The target is a DUF722 domain-containing protein from Lactococcus, possibly a single domain of it. Its binding site is mostly helical and combines charged side chains with exposed hydrophobic ones.

Target sequence: MVDPLDELMSDYITGMLEVKINYIKKTNTSIKNEHMLENNRDYQKKCVQKEVLDGMMVSIENLLIKQIIIARFKYHLTWVNVGKRVCVEESTARKQYVKFKKELRKNLTTPLNEE

Starting antibody Fv: VH: EVQLVQSGAEVKKPGSSVKVSCKASGGTLSNSAISWVRQAPGQGLEWMGGINPFFDTLNYAQKFQGRVTITADESTSTAYMELSSLRSEDTAVYYCARFRITSNGGFYESWGQGTLVTVSS VL: NFMLTQPHSVSESPGKTVTISCTRSSGRYLFFFMYWYQQRPGSAPTTVIYRSDKRASGVPDRFSGSIDSSSNSASLTISGLKTEDEADYYCQSILLASLYEVFGGGTKLTVL

Predicted starting complex, target first:
């Protein structure tokens, strides 16, 4: 069963998220409907997702989680091989990524007032 | 660029309510992300709440939970913020601001001119 | 929940450079984009910097923003300081989906 956040991470790291955003832009810049893009929910959602991920990635000082994400989603490594690549136990790599996903989920869906 | 025009200044008694309007000029507020921010005299900016229809979210700062209601009327392109059980500490200038999200990033595109609400006996 | 801390005031002479800091109290591992607003007396705030380092339309290039993740802080830098730069400056962090926002306490910039 695929976690939607894993799909988002794959799209983000591979550049597919930006490709999807640009596709929506191209198909919604018709001469007849200048404001279609502004009201397009999929476009707005994807733009927010990209901005959140851009901000989270820029803010990371610890290279370990960046290396984990790149190994997992850019190089398509198994979690065992992610651990080997970044020189930690598989469980440590998974825990780091689970922690990252919790923050991503908070930034995308959960009001901060409950935390 | 959409301009936001707010309702005029109000003087209110403690215990009453105030409802501030924020109307789009030169555009529409349909499905707009709108934030409400206030500023007491000589004080800083304080976020009150925001509505983002693209994510179906409506959130209030903890301080105002239970006293504030944010709504929008699509037919008139007007957003509203209502604050109840007013106290003298609620004397402030109240701002609305429209948040724009693009592939190049998000930012507050426009701010309303502000609405002074004075709460006095 | 976190807080954004700014110096209460800063001052500097015309032509010089000033830097206003904004420090996040928690969330060292994850950092929101920082936004900066200028507010002159009697006026609504205007956006100066969005996404931590991007200038809003019409903002002079002597305004710049940066992040220092190691100190969990952001900075607004104004070079070639002018008397019209005298204003209150606020940093802010925002969750884009929820529009939940945290403002810094504000910094009064005096140009001597």
């Amino acid at each position: 069963m695929v976690d939607p956040l894993d799909e988002l991470m794959s799209d983000y790291i591979t550049g597919m998220l930006e490709v999807k955003i640009n596709y929506i832009k191209k198909t919604n810049t018709s001469i007849k409907n200048e404001h279609m893009l502004e009201n397009n929910r999929d476009y707005q959602k994807k733009c927010v997702q990209k901005e959140v991920l851009d901000g989270m990635m820029v803010s990371i000082e610890n290279l370990l989680i960046k290396q984990i994400i790149i190994a997992r989603f850019k190089y398509h490594l198994t979690w065992v091989n992610v651990g080997k690549r970044v020189c930690v136990e598989e469980s440590t790599a998974r825990k780091q990524y689970v922690k990252f996903k919790k923050e991503l989920r908070k930034n995308l869906t959960t009001p901060l007032n409950e935390e | 660029e959409v301009q936001l025009v707010q309702s005029g200044a109000e003087v209110k008694k403690p215990g009453s309510s105030v409802k501030v309007s924020c109307k789009a000029s030169g555009g529409t507020l349909s499905n707009s992300a709108i934030s409400w921010v206030r500023q007491a005299p000589g004080q800083g900016l304080e976020w009150m709440g925001g509505i983002n229809p693209f994510f179906d979210t409506l959130n209030y700062a903890q301080k105002f939970q239970g006293r504030v209601t944010i709504t929008a009327d699509e037919s008139t392109s007007t957003a509203y913020m209502e604050l109840s059980s007013l106290r003298s500490e609620d004397t402030a200038v109240y701002y609305c601001a429209r948040f724009r999200i693009t592939s190049n990033g998000g930012f507050y595109e426009s701010w309303g001119q502000g609405t002074l609400v004075t709460v006095s006996s | 929940n976190f807080m954004l801390t700014q110096p209460h005031s800063v001052s500097e002479s015309p032509g010089k450079t000033v830097t206003i800091s904004c420090t996040r109290s928690s969330g060292r591992y994850l950092f929101f984009f920082m936004y900066w607003y200028q507010q002159r007396p009697g006026s609504a705030p205007t956006t100066v910097i969005y996404r931590s380092d991007k200038r809003a339309s019409g903002v002079p290039d002597r305004f710049s923003g940066s992040i220092d993740s190691s100190s969990n802080s952001a900075s607004l830098t104004i070079s070639g300081l002018k008397t019209e730069d005298e204003a209150d400056y606020y940093c802010q962090s925002i969750l884009l989906a929820s529009l939940y926002e945290v403002f810094g306490g504000g910094t009064k910039l005096t140009v001597l």

All structures and binding effects described here are predicted by a model, and none has been measured. Numbering is sequential along each chain and follows no antibody scheme. Antibody residues are marked VH or VL, and unmarked residues belong to the target. At the outset, CDR-H2 lies against Arg41, Gln44 and Lys45, CDR-H3 reaches Lys25, Glu38 and Glu51, and VL covers Val48 to Ser59 and the region around Leu108. Each mutant is made from, and compared with, the current lead, initially the starting Fv.

VH I101F, in CDR-H3, gives a predicted gain and becomes the current lead. Phenylalanine keeps the isoleucine's backbone hydrogen bond to Gln44 and its packing on Val48, but not the contact with Cys47. Elsewhere, VH Phe55 reaches Leu108, while VH Phe54 leaves Asn39 and VL Leu96 leaves Val48. The broader ring may cover the hydrophobic surface at Val48 better.

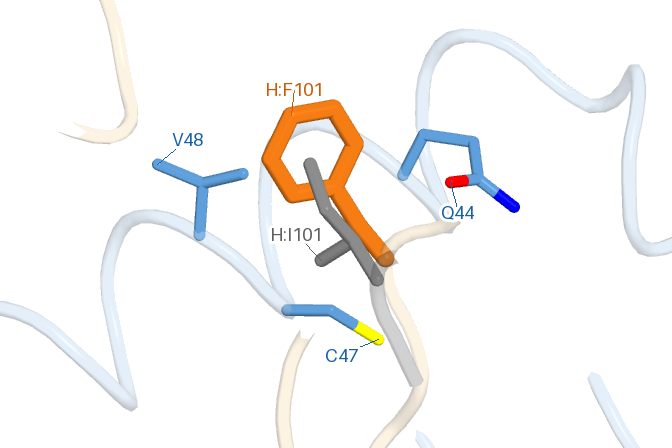
VH I101F with Gln44, Cys47 and Val48, showing the old side chain in gray, the new one in orange and target residues in blue. Throughout, dashed lines are the polar contacts of just the one model drawn; the text counts only contacts that most of the models share.

VH F54W, in CDR-H2, leaves the prediction about level and is not kept. Tryptophan retains the phenylalanine's contacts with Arg41 and Gln44, extends to Glu38 and Asn39, and makes a backbone hydrogen bond to Arg41. Covering more of this polar surface brings no evident benefit.

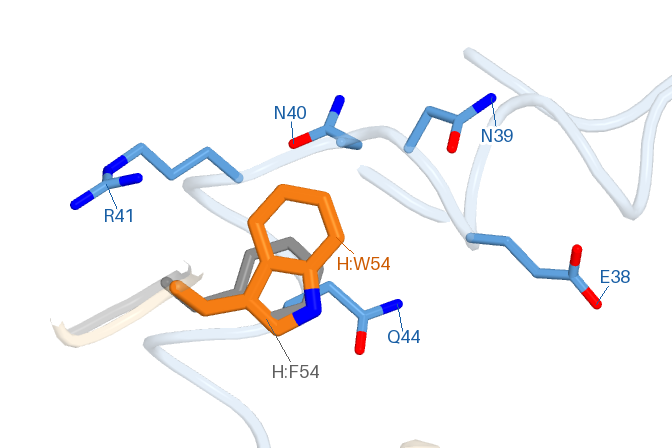
VH F54W with Glu38, Asn39, Asn40, Arg41 and Gln44.

The predicted effect of VL Y29N, in CDR-L1, is neutral, so tyrosine stays. It has no consistent target contact in the current lead, and asparagine only grazes Asn107. VL Leu95, VL Ser98 and VL Tyr100 all gain contact with Pro111, apparently to little effect.

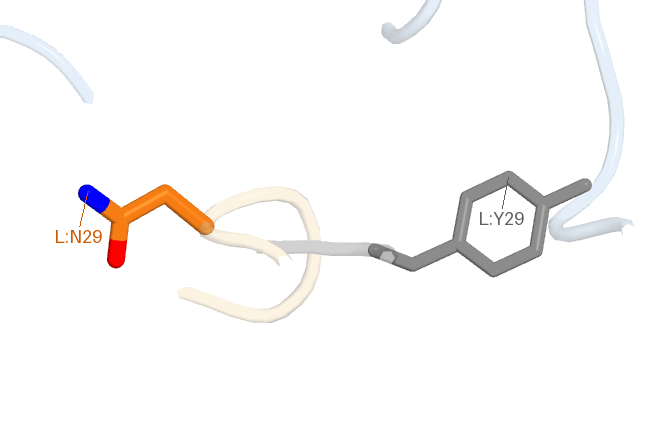
VL Y29N, with the old binder laid onto the new pose and no target residue close enough to draw.

The CDR-H3 mutant VH G106S comes out ahead in the prediction and is carried forward. Glycine bonds to Glu51 through its backbone alone, whereas serine keeps that hydrogen bond and adds one from its hydroxyl. VL Tyr35 loses its own bond to Glu51, and VL Tyr100 meets Pro111. Holding the carboxylate by both backbone and side chain plausibly anchors the loop better.

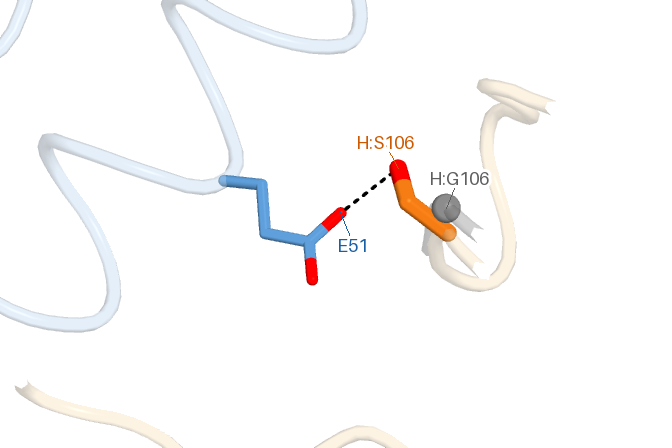
VH G106S with Glu51.

VH D56Q, in CDR-H2, makes no appreciable difference to the prediction, and the current lead stands. Aspartate forms a salt bridge with Arg41, which the neutral glutamine scarcely reaches. The bridge seems to contribute little, as often happens when water competes for surface charges.

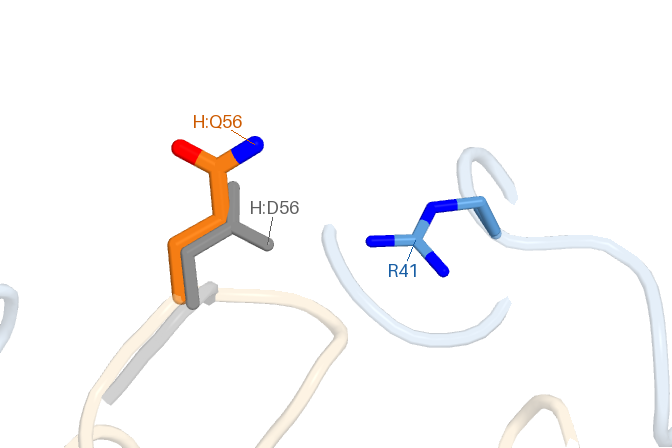
VH D56Q with Arg41.

With VH G105Y, in CDR-H3, the predicted effect is strongly negative, and glycine is retained. Both residues make only marginal contact with Glu51, and VL Tyr35 regains its hydrogen bond there, so the contacts do not explain the loss. The loop may need glycine's small size or backbone freedom.

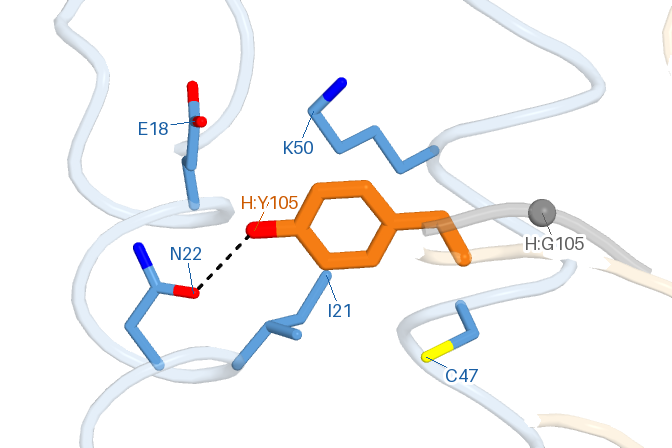
VH G105Y with Glu18, Ile21, Asn22, Cys47 and Lys50, the old binder laid onto the new pose.

VH P53D, in CDR-H2, comes out behind in the prediction and is dropped. Aspartate preserves the proline's backbone hydrogen bond to Arg41 but forms no salt bridge with it, and VL Tyr100 loses contact with Pro111. Proline may matter because its rigid ring holds the loop in shape.

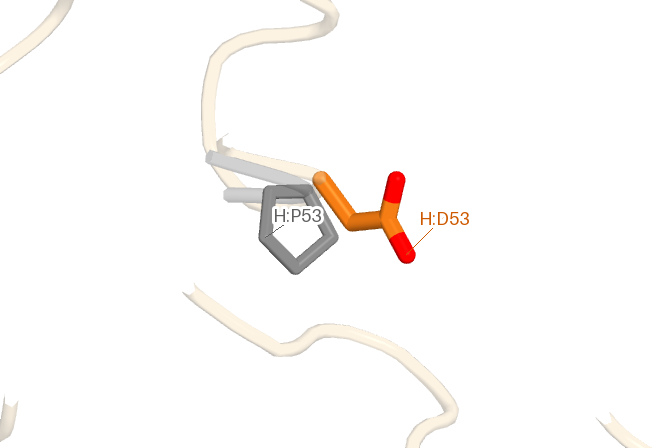
VH P53D, with no target residue near enough to be shown.

The CDR-L3 mutant VL L96I is less likely to bind, by the model, and is set aside. In this comparison leucine rests against Val48 and Glu51, and isoleucine touches both as well as Val52. These contacts offer no reason for the loss, although branching closer to the backbone may fit the site less well.

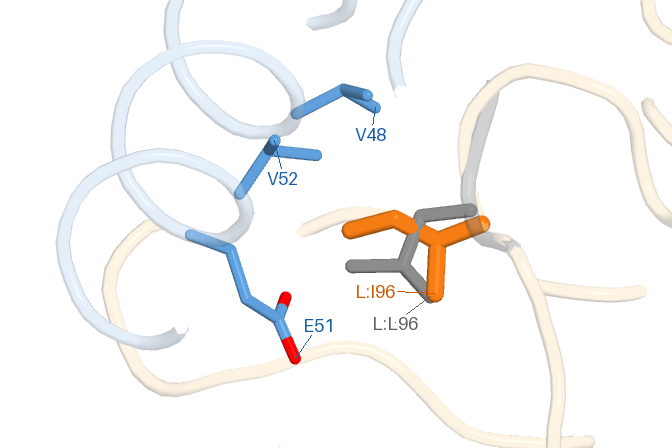
VL L96I with Val48, Glu51 and Val52.

For VH F54I, in CDR-H2, the predicted effect is positive, and the edit joins the current lead. Like phenylalanine, isoleucine lies against Arg41 and Gln44, and it adds contact with Lys45 and a backbone hydrogen bond to Arg41. VH Asn31 also engages, touching Arg41 and hydrogen-bonding to the Asn39 backbone and, through its own backbone, to Gln44. The smaller side chain may let CDR-H1 settle closer.

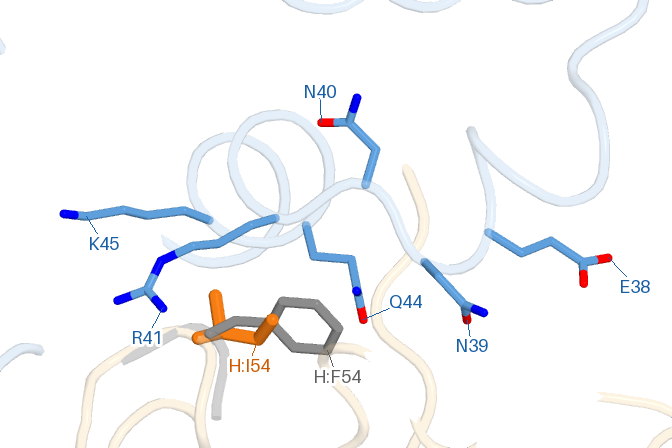
VH F54I with Glu38, Asn39, Asn40, Arg41, Gln44 and Lys45.

VH G105A, in CDR-H3, produces a large predicted loss and is not adopted. The glycine's slight contact with Glu51 disappears, and neighboring VH Ser106 loses its backbone hydrogen bond to that residue, although VL Tyr35 bonds to it again. Even a methyl group appears enough to disturb the loop.

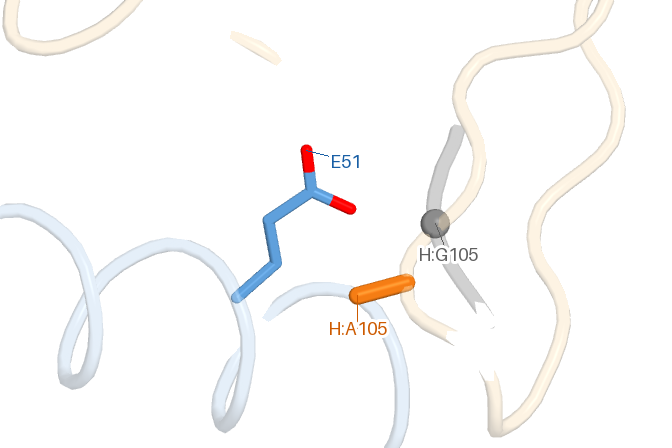
VH G105A with Glu51.

At the same position, VH G105K falls behind in the prediction, so glycine remains. Lysine, like glycine, only brushes Glu51. VH Thr102 gains contact with Tyr43 and VH Asn104 bonds to Lys50, but VH Ser103 loses its hydrogen bond to Lys25. The loss is smaller than with alanine or tyrosine, which suggests a need for glycine's backbone freedom more than a simple limit on size.

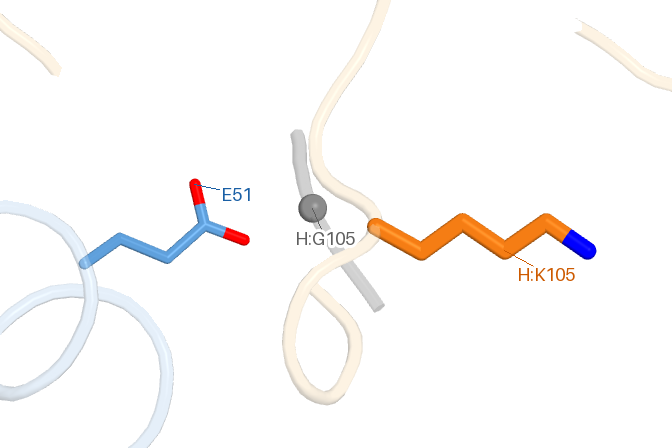
VH G105K with Glu51.

VL A97V, in CDR-L3, is about as likely to bind as the current lead, by the model, and is not taken up. Both alanine and valine sit against Leu108, while VH Phe55 loses its contact there in the mutant. The extra bulk may simply trade one hydrophobic contact for another.

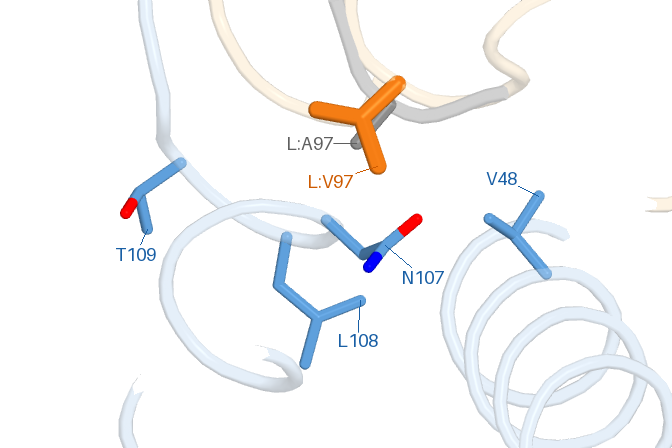
VL A97V with Val48, Asn107, Leu108 and Thr109.

VL L96D, also in CDR-L3, comes out far behind in the prediction and is discarded. Aspartate gives up the leucine's contacts with Val48 and Glu51 and lies against Asn107, whose backbone now bonds to that of VL Ala97. VH Asn31 parts from Arg41, and VH Phe55 from Leu108. A carboxylate is probably ill suited to a place between hydrophobic Val48 and acidic Glu51.

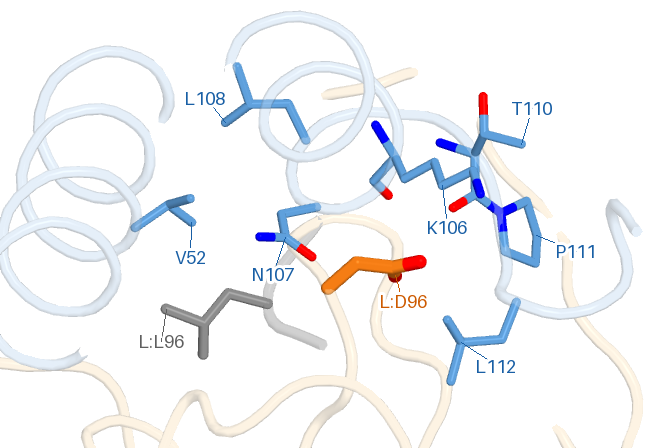
VL L96D with Val52, Lys106, Asn107, Leu108, Thr110, Pro111 and Leu112.

VH S103D, in CDR-H3, brings neither a predicted gain nor a loss, and serine stays. Serine hydrogen-bonds to Lys25 and Tyr43 and packs against the latter. Aspartate keeps the Tyr43 bonds, packs instead against Ile21 and Lys25, and forms a salt bridge with Lys25. The cost of stripping water from the charges may offset their attraction.

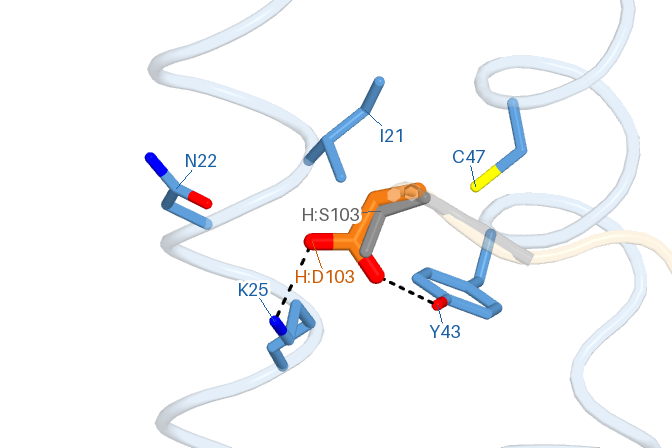
VH S103D with Ile21, Asn22, Lys25, Tyr43 and Cys47.

With VH S30L, in CDR-H1, the prediction is essentially unchanged, and the edit is not retained. Serine and leucine both merely skim Asn39, so the larger hydrophobic side chain seems to find nothing to bury itself against.

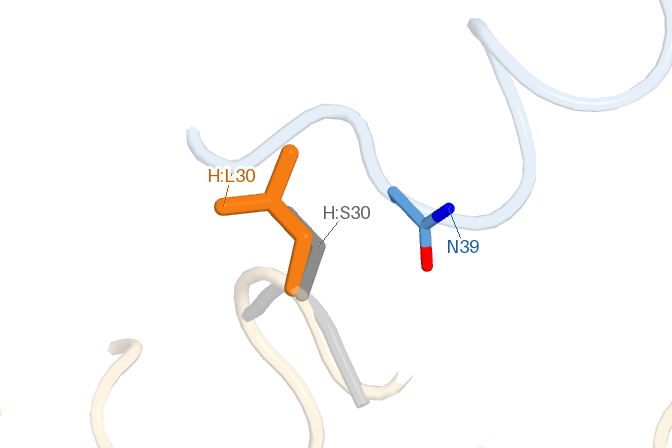
VH S30L with Asn39.

The best design overall carries VH F54I, VH I101F and VH G106S. It comes out far ahead of the starting Fv in the prediction, and its interface is modelled with confidence.

Final sequence: VH: EVQLVQSGAEVKKPGSSVKVSCKASGGTLSNSAISWVRQAPGQGLEWMGGINPIFDTLNYAQKFQGRVTITADESTSTAYMELSSLRSEDTAVYYCARFRFTSNGSFYESWGQGTLVTVSS VL: NFMLTQPHSVSESPGKTVTISCTRSSGRYLFFFMYWYQQRPGSAPTTVIYRSDKRASGVPDRFSGSIDSSSNSASLTISGLKTEDEADYYCQSILLASLYEVFGGGTKLTVL

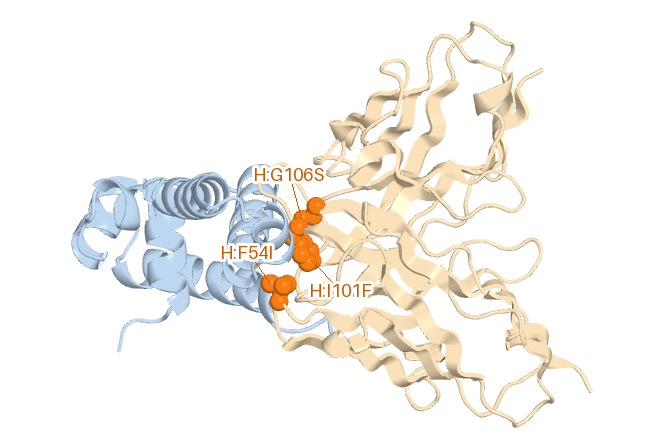
The final complex, with the target in pale blue, the binder in pale orange and side chains that differ from the start as orange spheres.

Against this target, the predictions favor a hydrophobic center on Val48 and Leu108, supplied by aromatic VH Phe55 and VH Phe101 together with VL Leu96 and VL Ala97. Beside it, Glu51 is best met by a small hydrogen-bond donor, VH Ser106. At Arg41, Gln44 and Lys45, aliphatic VH Ile54 is preferred to an aromatic ring. Salt bridges from VH Arg100 to Glu38, VL Arg51 to Asp54 and VL Arg28 to Glu61, and packing by VL Phe32 and VL Phe33 around Gly55, extend the modelled interface, although no mutant tests them.

The predictions also favor keeping VH Gly105 and VH Pro53, which probably shape their loops, and avoiding a negative charge or beta-branching in place of VL Leu96. They give little reward for added bulk at VH Ser30 or VL Ala97, or for salt bridges to Lys25 and Arg41, where neutral polar side chains do about as well.